The target was the microcin J25-processing protein McjB C-terminal domain-containing protein from Turicibacter, possibly just one domain of it.

Target sequence: MPKLKVFIRLGLVKQWLLIRVFILSGIYRFKMLYLPFKYLKKQMGVAKSESKKEVPLSYYEEARSIRNIVLLVCKHTPWESKCLVQALLVQHFLKRKGIATTLYLGVNKDKQDHLMAHAWIRCGEMIVTGQYEKDHFIEVAKFSNESLI

Starting nanobody (VHH), numbered sequentially along the chain: EVQLVESGGGLVRAGGSLRLSCAASLRIFLDGFNRIGWFRQDPGKEREFVAAILLLNGITSYPDSVKGRFTISKDNARNAVYLQMNNLKPEDTAVYYCAVGNFFFMGEEDYRYWGQGTQVTVSS

In silico complex, binder last:
């Protein structure tokens, strides 16, 4: 089914949500490119803290819904919308629903010994985005917004 | 505001040693997610990655061409990063630059702030 036809059939509430995810992904990309990293870091929450791992089952349903929308939209942006942008988007929309998350930053080295970075985000026991790559990375920082909800 | 000042370059015989210094502003050092890198460039050639250090936890990286000979380290008290270069070879002759990038990199293009460079010349 063509992507435009799928979008048209989603209904007004989901169309608006997709548009908001699209716009915010661009804002986060801009912040990554042009602002000092400390301003993105400030958005991530309280350093060295974690959100609760025991959460209601409804939180997992919300996290899966937001994950699917974020991953769908990020495939179609004209700017790069990879692991950090995806984690920030998930954090934003789950926070608006009163659901706390923990955002993780990790590092590794490629074959040429270049440093590489990854971001993943957790709600309860679920890694909402970034799960596939996280096992290749060593955690070096974490941030939680639990105390801010 | 970001300021980077390299020093310690000069002329040295092959097999000798040299220590380069990159003095950085306090703001760079307070943000532990900054990465300081050393690069080098001969005239007319592409810039080459030499070493990097993540300020948060001191993780370092080096290409094979310098691994075992060069060591990057940080000095938090002086807000400086050093490049100790041992067993220097004529092919190490270049202008050496320090640069600051953030946690997420896509290559040398993601280093946003660069020093002016310091010349290292290794004679035969």
């Amino acid at each position: 089914m063509p992507k435009l036809k799928v979008f048209i059939r989603l209904g007004l509430v989901k169309q608006w949500l997709l548009i908001r995810v699209f716009i915010l992904s661009g804002i986060y990309r801009f912040k990554m490119l042009y602002l000092p990293f400390k301003y993105l870091k400030k958005q991530m929450g309280v350093a060295k803290s974690e959100s609760k791992k025991e959460v209601p089952l409804s939180y997992y349903e919300e996290a899966r819904s937001i994950r699917n929308i974020v991953l769908l939209v990020c495939k179609h942006t004209p700017w790069e919308s990879k692991c950090l942008v995806q984690a920030l988007l998930v954090q934003h929309f789950l926070k608006r629903k009163g659901i706390a998350t923990t955002l993780y930053l990790g590092v590794n080295k490629d074959k040429q010994d270049h440093l590489m970075a990854h971001a993943w985000i957790r709600c309860g026991e679920m890694i909402v985005t970034g799960q596939y790559e996280k096992d290749h990375f060593i955690e070096v920082a974490k941030f939680s917004n639990e105390s801010l909800i | 505001e970001v300021q980077l000042v390299e020093s310690g370059g000069g002329l040295v015989r092959a097999g000798g040693s040299l220590r380069l210094s990159c003095a950085a502003s306090l703001r760079i050092f307070l943000d532990g997610f900054n990465r300081i890198g050393w690069f080098r460039q001969d005239p007319g050639k592409e810039r080459e990655f030499v070493a990097a250090i993540l300020l948060l936890n001191g993780i370092t990286s080096y290409p094979d061409s310098v691994k075992g000979r060069f060591t990057i380290s940080k000095d938090n008290a002086r807000n400086a990063v050093y490049l100790q270069m041992n067993n220097l070879k004529p092919e190490d002759t270049a202008v050496y630059y320090c640069a600051v990038g953030n946690f997420f990199f896509m290559g040398e293009e993601d280093y946003r702030y660069w020093g002016q460079g310091t010349q290292v010349t290794v004679s035969s």

All structures and outcomes below were computed, not measured.

## Step 1: Ser61

With methionine in place of the binder's Ser61, predicted recognition of the target was poorer than in the baseline, the starting design. This CDR2 serine had rested against the target's Lys109 and Leu115 and hydrogen-bonded to the backbone of Asp113. Methionine is longer and has no hydroxyl, so it may have fitted badly, but the variant could not be placed reliably.

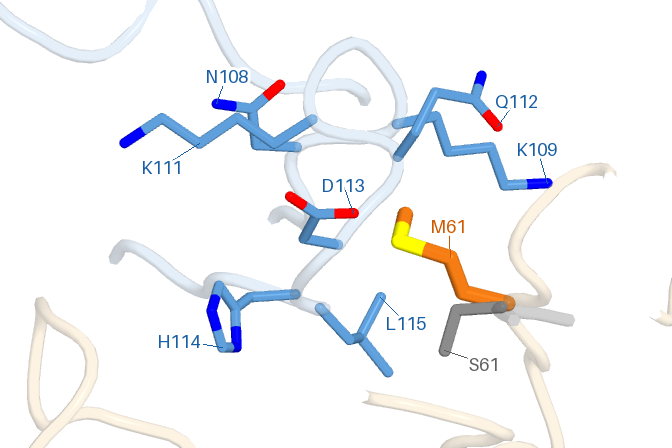
Methionine in place of Ser61 near the target's Lys109, Asp113 and Leu115, with the old side chain gray, the new one orange and target residues blue. These views use one predicted model apiece and draw its polar contacts as dashes; the text follows the consensus of the predictions, so the two can differ.

## Step 2: Phe103

Leucine in place of Phe103, in CDR3, left predicted binding about as it was. The ring had lain against the target's Leu105, Gly106, Val107, Ala117 and Val140, whereas leucine reached only Ala117. The binder shifted, and its Ile28 met the target's Tyr34 and Pro36, which perhaps made up the difference. The baseline stayed.

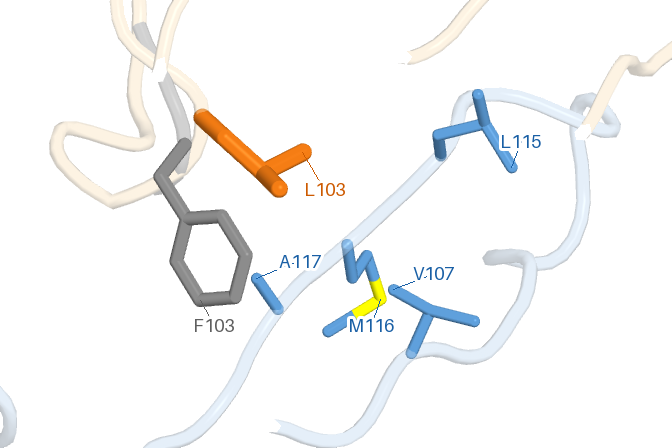
Leucine in place of Phe103 near the target's Val107 and Ala117, with the old binder laid onto the new pose.

## Step 3: Ser61 and Phe104

Given threonine in place of Ser61 and leucine in place of Phe104, the variant was predicted to bind less well than the baseline. Phe104, in CDR3, had touched the target's Phe37, Leu84, Leu105, Ala117 and Ala119, a hydrophobic patch that leucine might fill less fully. The new pose was too uncertain to interpret, and either edit could have been responsible.

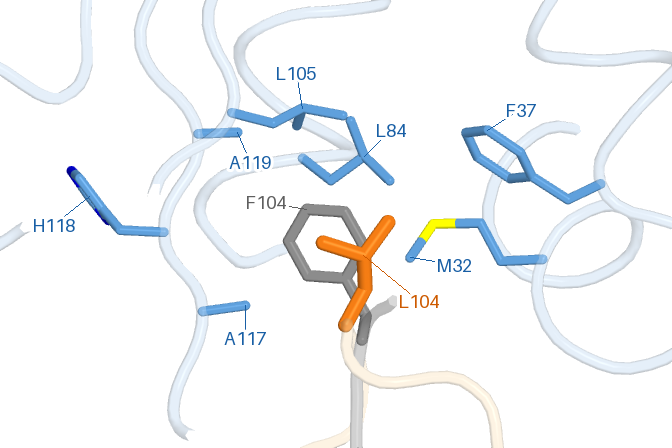
Leucine in place of Phe104 near the target's Phe37, Leu84, Leu105 and Ala117.

## Step 4: Leu56 and Phe103

With aspartate in place of Leu56 and leucine in place of Phe103, predicted binding was roughly on par with the baseline. In CDR2, position 56 gave up its hydrophobic contact with the target's Val140 and only grazed Lys41. Leu103 settled against the target's Leu115, Met116 and Ala117. Neither original side chain seemed essential at this stage, but the edits were not kept.

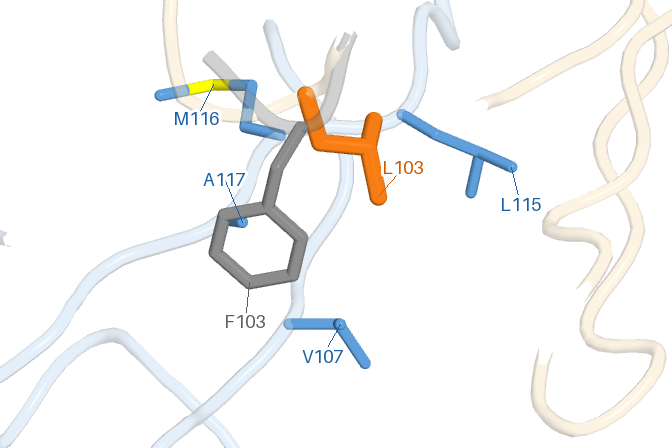
Leucine in place of Phe103 near the target's Leu115, Met116 and Ala117, with the old binder laid onto the new pose.

## Step 5: Asn102 and Phe105

With glutamate in place of Asn102 and leucine in place of Phe105, both in CDR3, the complex was predicted to form more readily. Asn102 had only brushed the target's Met32, and Phe105 had no lasting contact. Glu102 now lay against the target's Pro36 and Phe37 and hydrogen-bonded to the Phe37 backbone, while the new leucine met Met32 and Leu33. Engaging this helical region probably helped, though the credit could not be divided. This variant became the baseline.

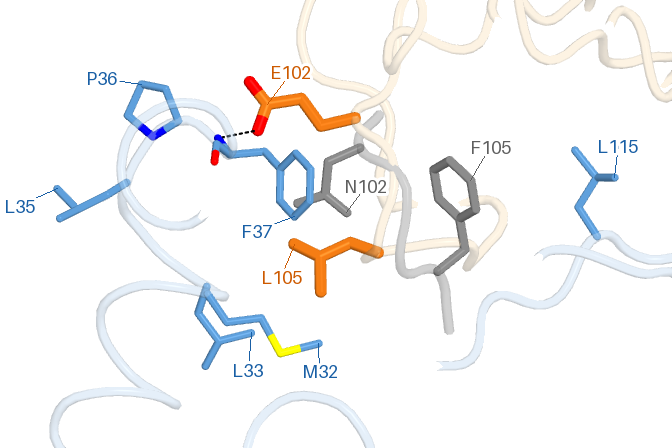
Glutamate in place of Asn102 and leucine in place of Phe105, near the target's Met32, Leu33, Pro36 and Phe37.

## Step 6: Ile59

Leucine in place of Ile59, in CDR2, improved predicted recognition over the baseline. Both side chains touched the target's Val107, Asn108, Lys109 and Leu115, and the binder's Lys67 lost a contact with Asp113, so the contacts did not explain the gain. Leucine branches farther from the backbone and may have sat more comfortably on these strands. The edit was carried forward.

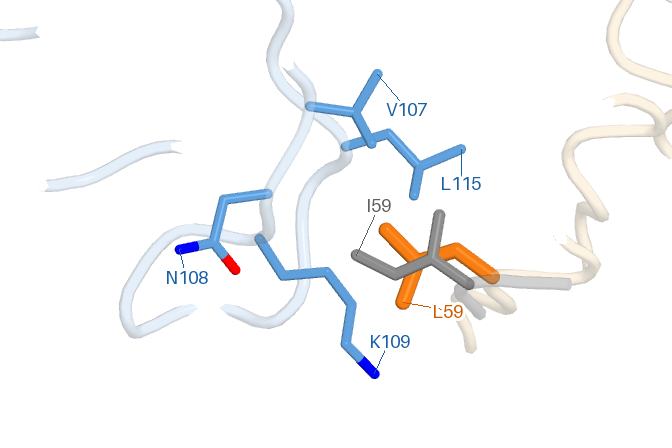
Leucine in place of Ile59 beside the target's Val107, Asn108, Lys109 and Leu115.

## Step 7: Ile28, Ile36 and Leu56

Together, proline in place of Ile28, valine in place of Ile36 and isoleucine in place of Leu56 boosted predicted binding. The CDR1 positions, 28 and 36, had no steady contact before or after, and position 56 stayed on the target's Val140. The binder's Arg35 gained a contact with the target's Leu115. A subtle change in loop shape was possible, but the cause remained unclear. All three edits entered the baseline.

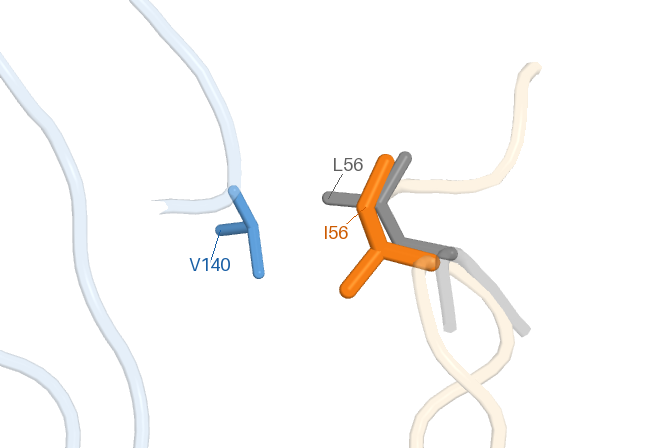
Isoleucine in place of Leu56 beside the target's Val140.

## Step 8: Phe33, Glu102 and Leu105

With glutamate in place of Phe33, valine in place of Glu102 and tryptophan in place of the binder's Leu105, the baseline remained by far the better predicted binder. Glu33, in CDR1, formed a salt bridge with the target's Lys41, but the binder's Asp31 lost its own, and the ring's contact with Ala141 disappeared. Val102 lacked the hydrogen bond to the target's Phe37, and Trp105 exchanged Leu33 for Leu84. Any of these changes could have contributed.

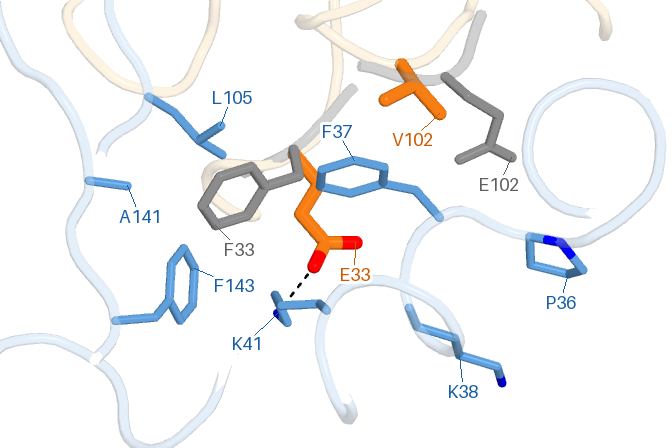
Glutamate in place of Phe33 and valine in place of Glu102, near the target's Pro36, Phe37, Lys41 and Ala141.

## Step 9: Phe103

Predicted binding with tryptophan in place of Phe103 was worse than that of the baseline. The larger ring kept the contacts with the target's Phe37, Leu105 and Val107 and added Ala117. However, the binder's Phe104 came away from the target's Leu105, and Arg35 from Leu115, suggesting that the extra bulk displaced other side chains.

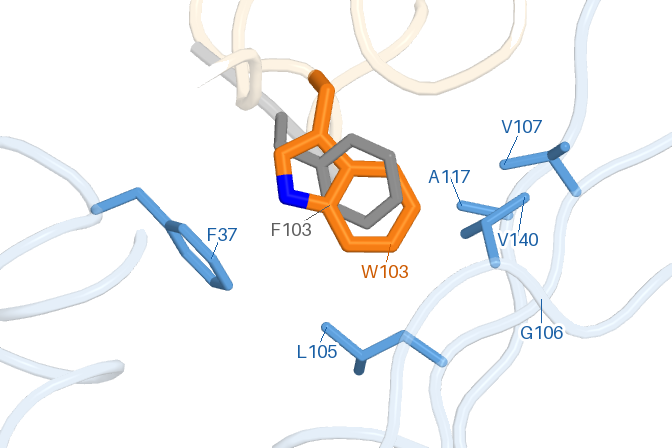
Tryptophan in place of Phe103 near the target's Phe37, Leu105, Val107 and Ala117.

## Step 10: Phe103, Phe104 and Arg112

With leucine in place of Phe103, alanine in place of Phe104 and tyrosine in place of Arg112, the modelled complex formed far less readily. Leu103 retained only the target's Val107. Ala104 touched just Phe37, leaving the pocket around Met32, Cys83, Leu84 and Ala117. Tyr112 lost the arginine's hydrogen bonds to the target backbone. Much of the CDR3 interface went at once, so no single edit could be blamed.

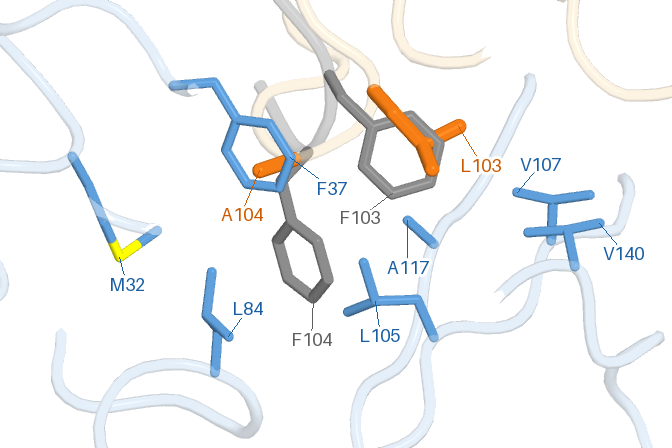
Alanine in place of Phe104 and leucine in place of Phe103, near the target's Met32, Phe37, Leu84 and Val107.

## Step 11: Phe103

In the variant with histidine in place of Phe103, predicted recognition was poorer than in the baseline. Histidine stayed against the target's Phe37 and hydrogen-bonded to the Met32 backbone, but left the target's Leu105 and Val107. The new bond apparently did not repay the lost hydrophobic packing.

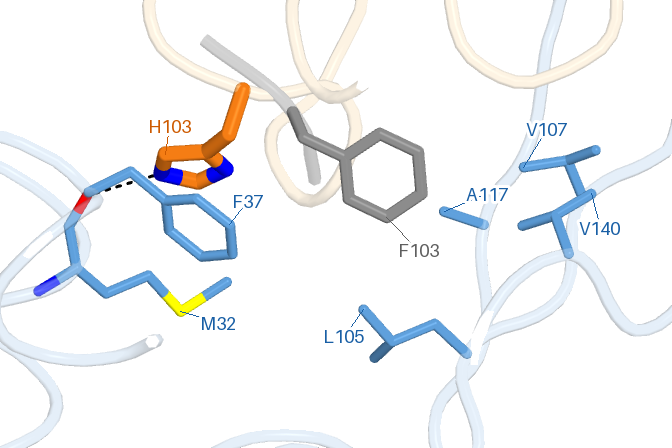
Histidine in place of Phe103 near the target's Met32, Phe37, Leu105 and Val107.

## Step 12: Arg112

Aspartate in place of Arg112, in CDR3, sharply reduced predicted binding. Arginine had hydrogen-bonded to the backbone of the target's Met32, Leu33 and Leu35, at the end of a helix, where exposed carbonyls typically welcome a positive donor. Aspartate, short and negative, made no steady contact. Like tyrosine in step 10, it seemed unable to replace the arginine's spread of hydrogen bonds.

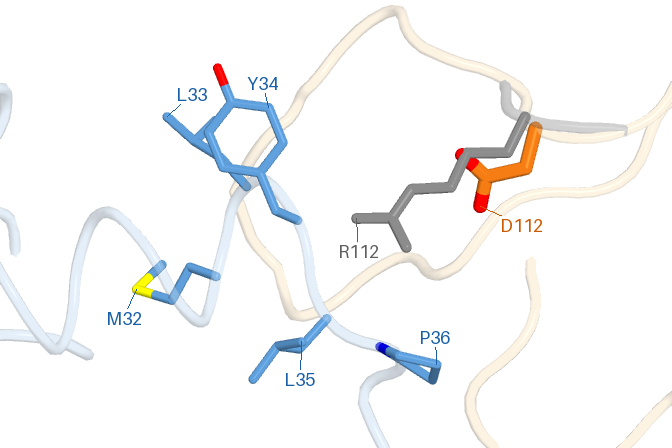
Aspartate in place of Arg112 near the target's Met32, Leu33 and Leu35.

## Step 13: Phe104

Given histidine in place of Phe104, the variant was predicted to fall far short of the baseline. Phenylalanine had nestled among the target's Met32, Cys83, Leu84, Leu105, Ala117, His118 and Ala119. Histidine lay instead against Met32, Phe37 and Leu40, hydrogen-bonding to the backbone of Met32 and Leu35. The binder's Leu59 also lost the target's Asn108 and Lys109. The pocket appeared to need a large nonpolar ring, consistent with the setbacks in the steps involving leucine and alanine here.

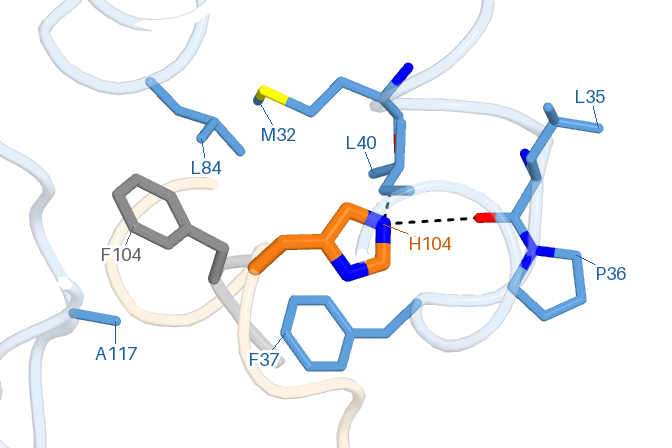
Histidine in place of Phe104 near the target's Met32, Leu35, Phe37 and Leu84.

## Step 14: Phe103

Predicted binding with glutamine in place of Phe103 was much worse than that of the baseline. Glutamine left the target's Phe37, Leu105 and Val107 and only skimmed the stretch from Met32 to Pro36. The binder shifted, and its Glu102 lost the hydrogen bond to Phe37. Since leucine had been tolerated on the starting design, hydrophobicity probably mattered more here than aromaticity.

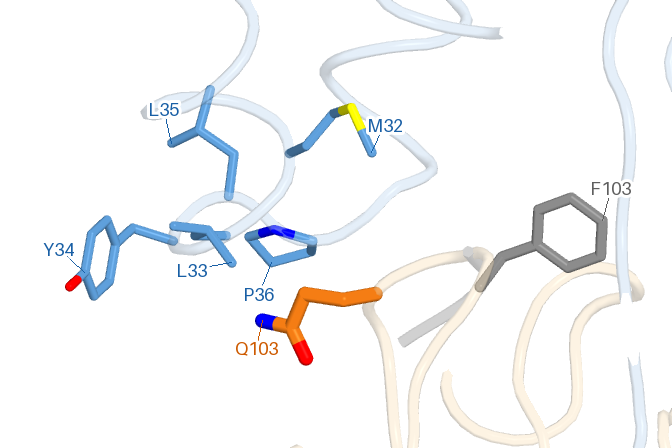
Glutamine in place of Phe103 near the target's Met32 to Pro36, with the old binder laid onto the new pose.

## Step 15: Leu54, Asn57 and Thr60

With phenylalanine in place of Leu54, glutamine in place of Asn57 and valine in place of Thr60, all in CDR2, the complex was predicted to form less readily. Phe54 added the target's Met116 to its contacts with Val107 and Leu115, Gln57 reached Val107 as well as Val140, and Val60 kept the backbone hydrogen bond to Lys109. Meanwhile, the binder's Phe104 lost the target's Cys83, and its Met106 lost Ala117. A bulkier CDR2 may have unsettled CDR3, though the edits were not separated.

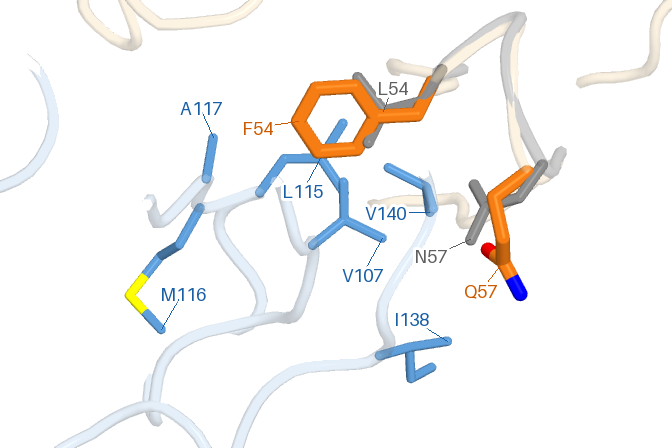
Phenylalanine in place of Leu54 and glutamine in place of Asn57, near the target's Val107, Leu115, Met116 and Val140.

## The resulting design

The best design was the baseline from step 7, carrying Pro28, Val36, Ile56, Leu59, Glu102 and Leu105. It was predicted to bind far better than the start, with a confidently modelled interface.

Final sequence: EVQLVESGGGLVRAGGSLRLSCAASLRPFLDGFNRVGWFRQDPGKEREFVAAILLINGLTSYPDSVKGRFTISKDNARNAVYLQMNNLKPEDTAVYYCAVGEFFLMGEEDYRYWGQGTQVTVSS

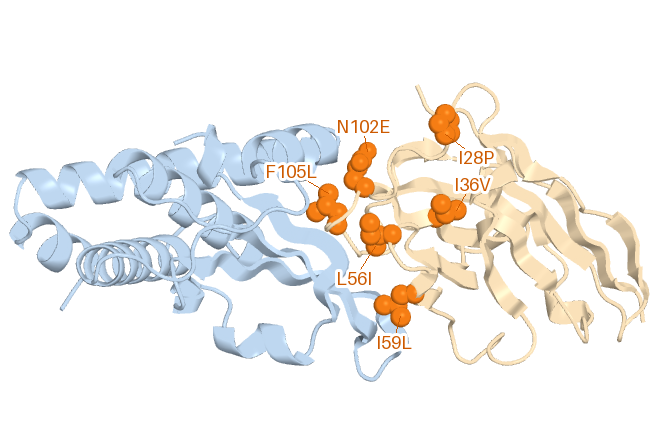
The whole final complex, with the target pale blue, the binder pale orange and the side chains that differ from the start as orange spheres.

## What the predictions favored

CDR3 carried the core of the interface. The predictions favored phenylalanine at 104, in the pocket around the target's Leu84 and Ala117, and a medium-sized hydrophobe, phenylalanine in the best design, at 103. They also favored arginine at 112, bonding to the target's helix end. Glutamate at 102 and leucine at 105 helped as a pair, engaging the target's Met32, Leu33, Pro36 and Phe37.

In CDR2, leucine at 59 and a small serine at 61 were preferred along the target's Lys109 and Leu115, with aliphatic side chains at 54 and 56 covering Val107 and Val140. In CDR1, Phe33 lay on the target's Phe37 and Asp31 paired with Lys41, though neither was tested alone.

The predictions disfavored polar side chains at 103 or 104, tryptophan at 103, methionine at 61 and aspartate at 112. Added bulk or a new polar bond tended not to pay when existing contacts were lost with it.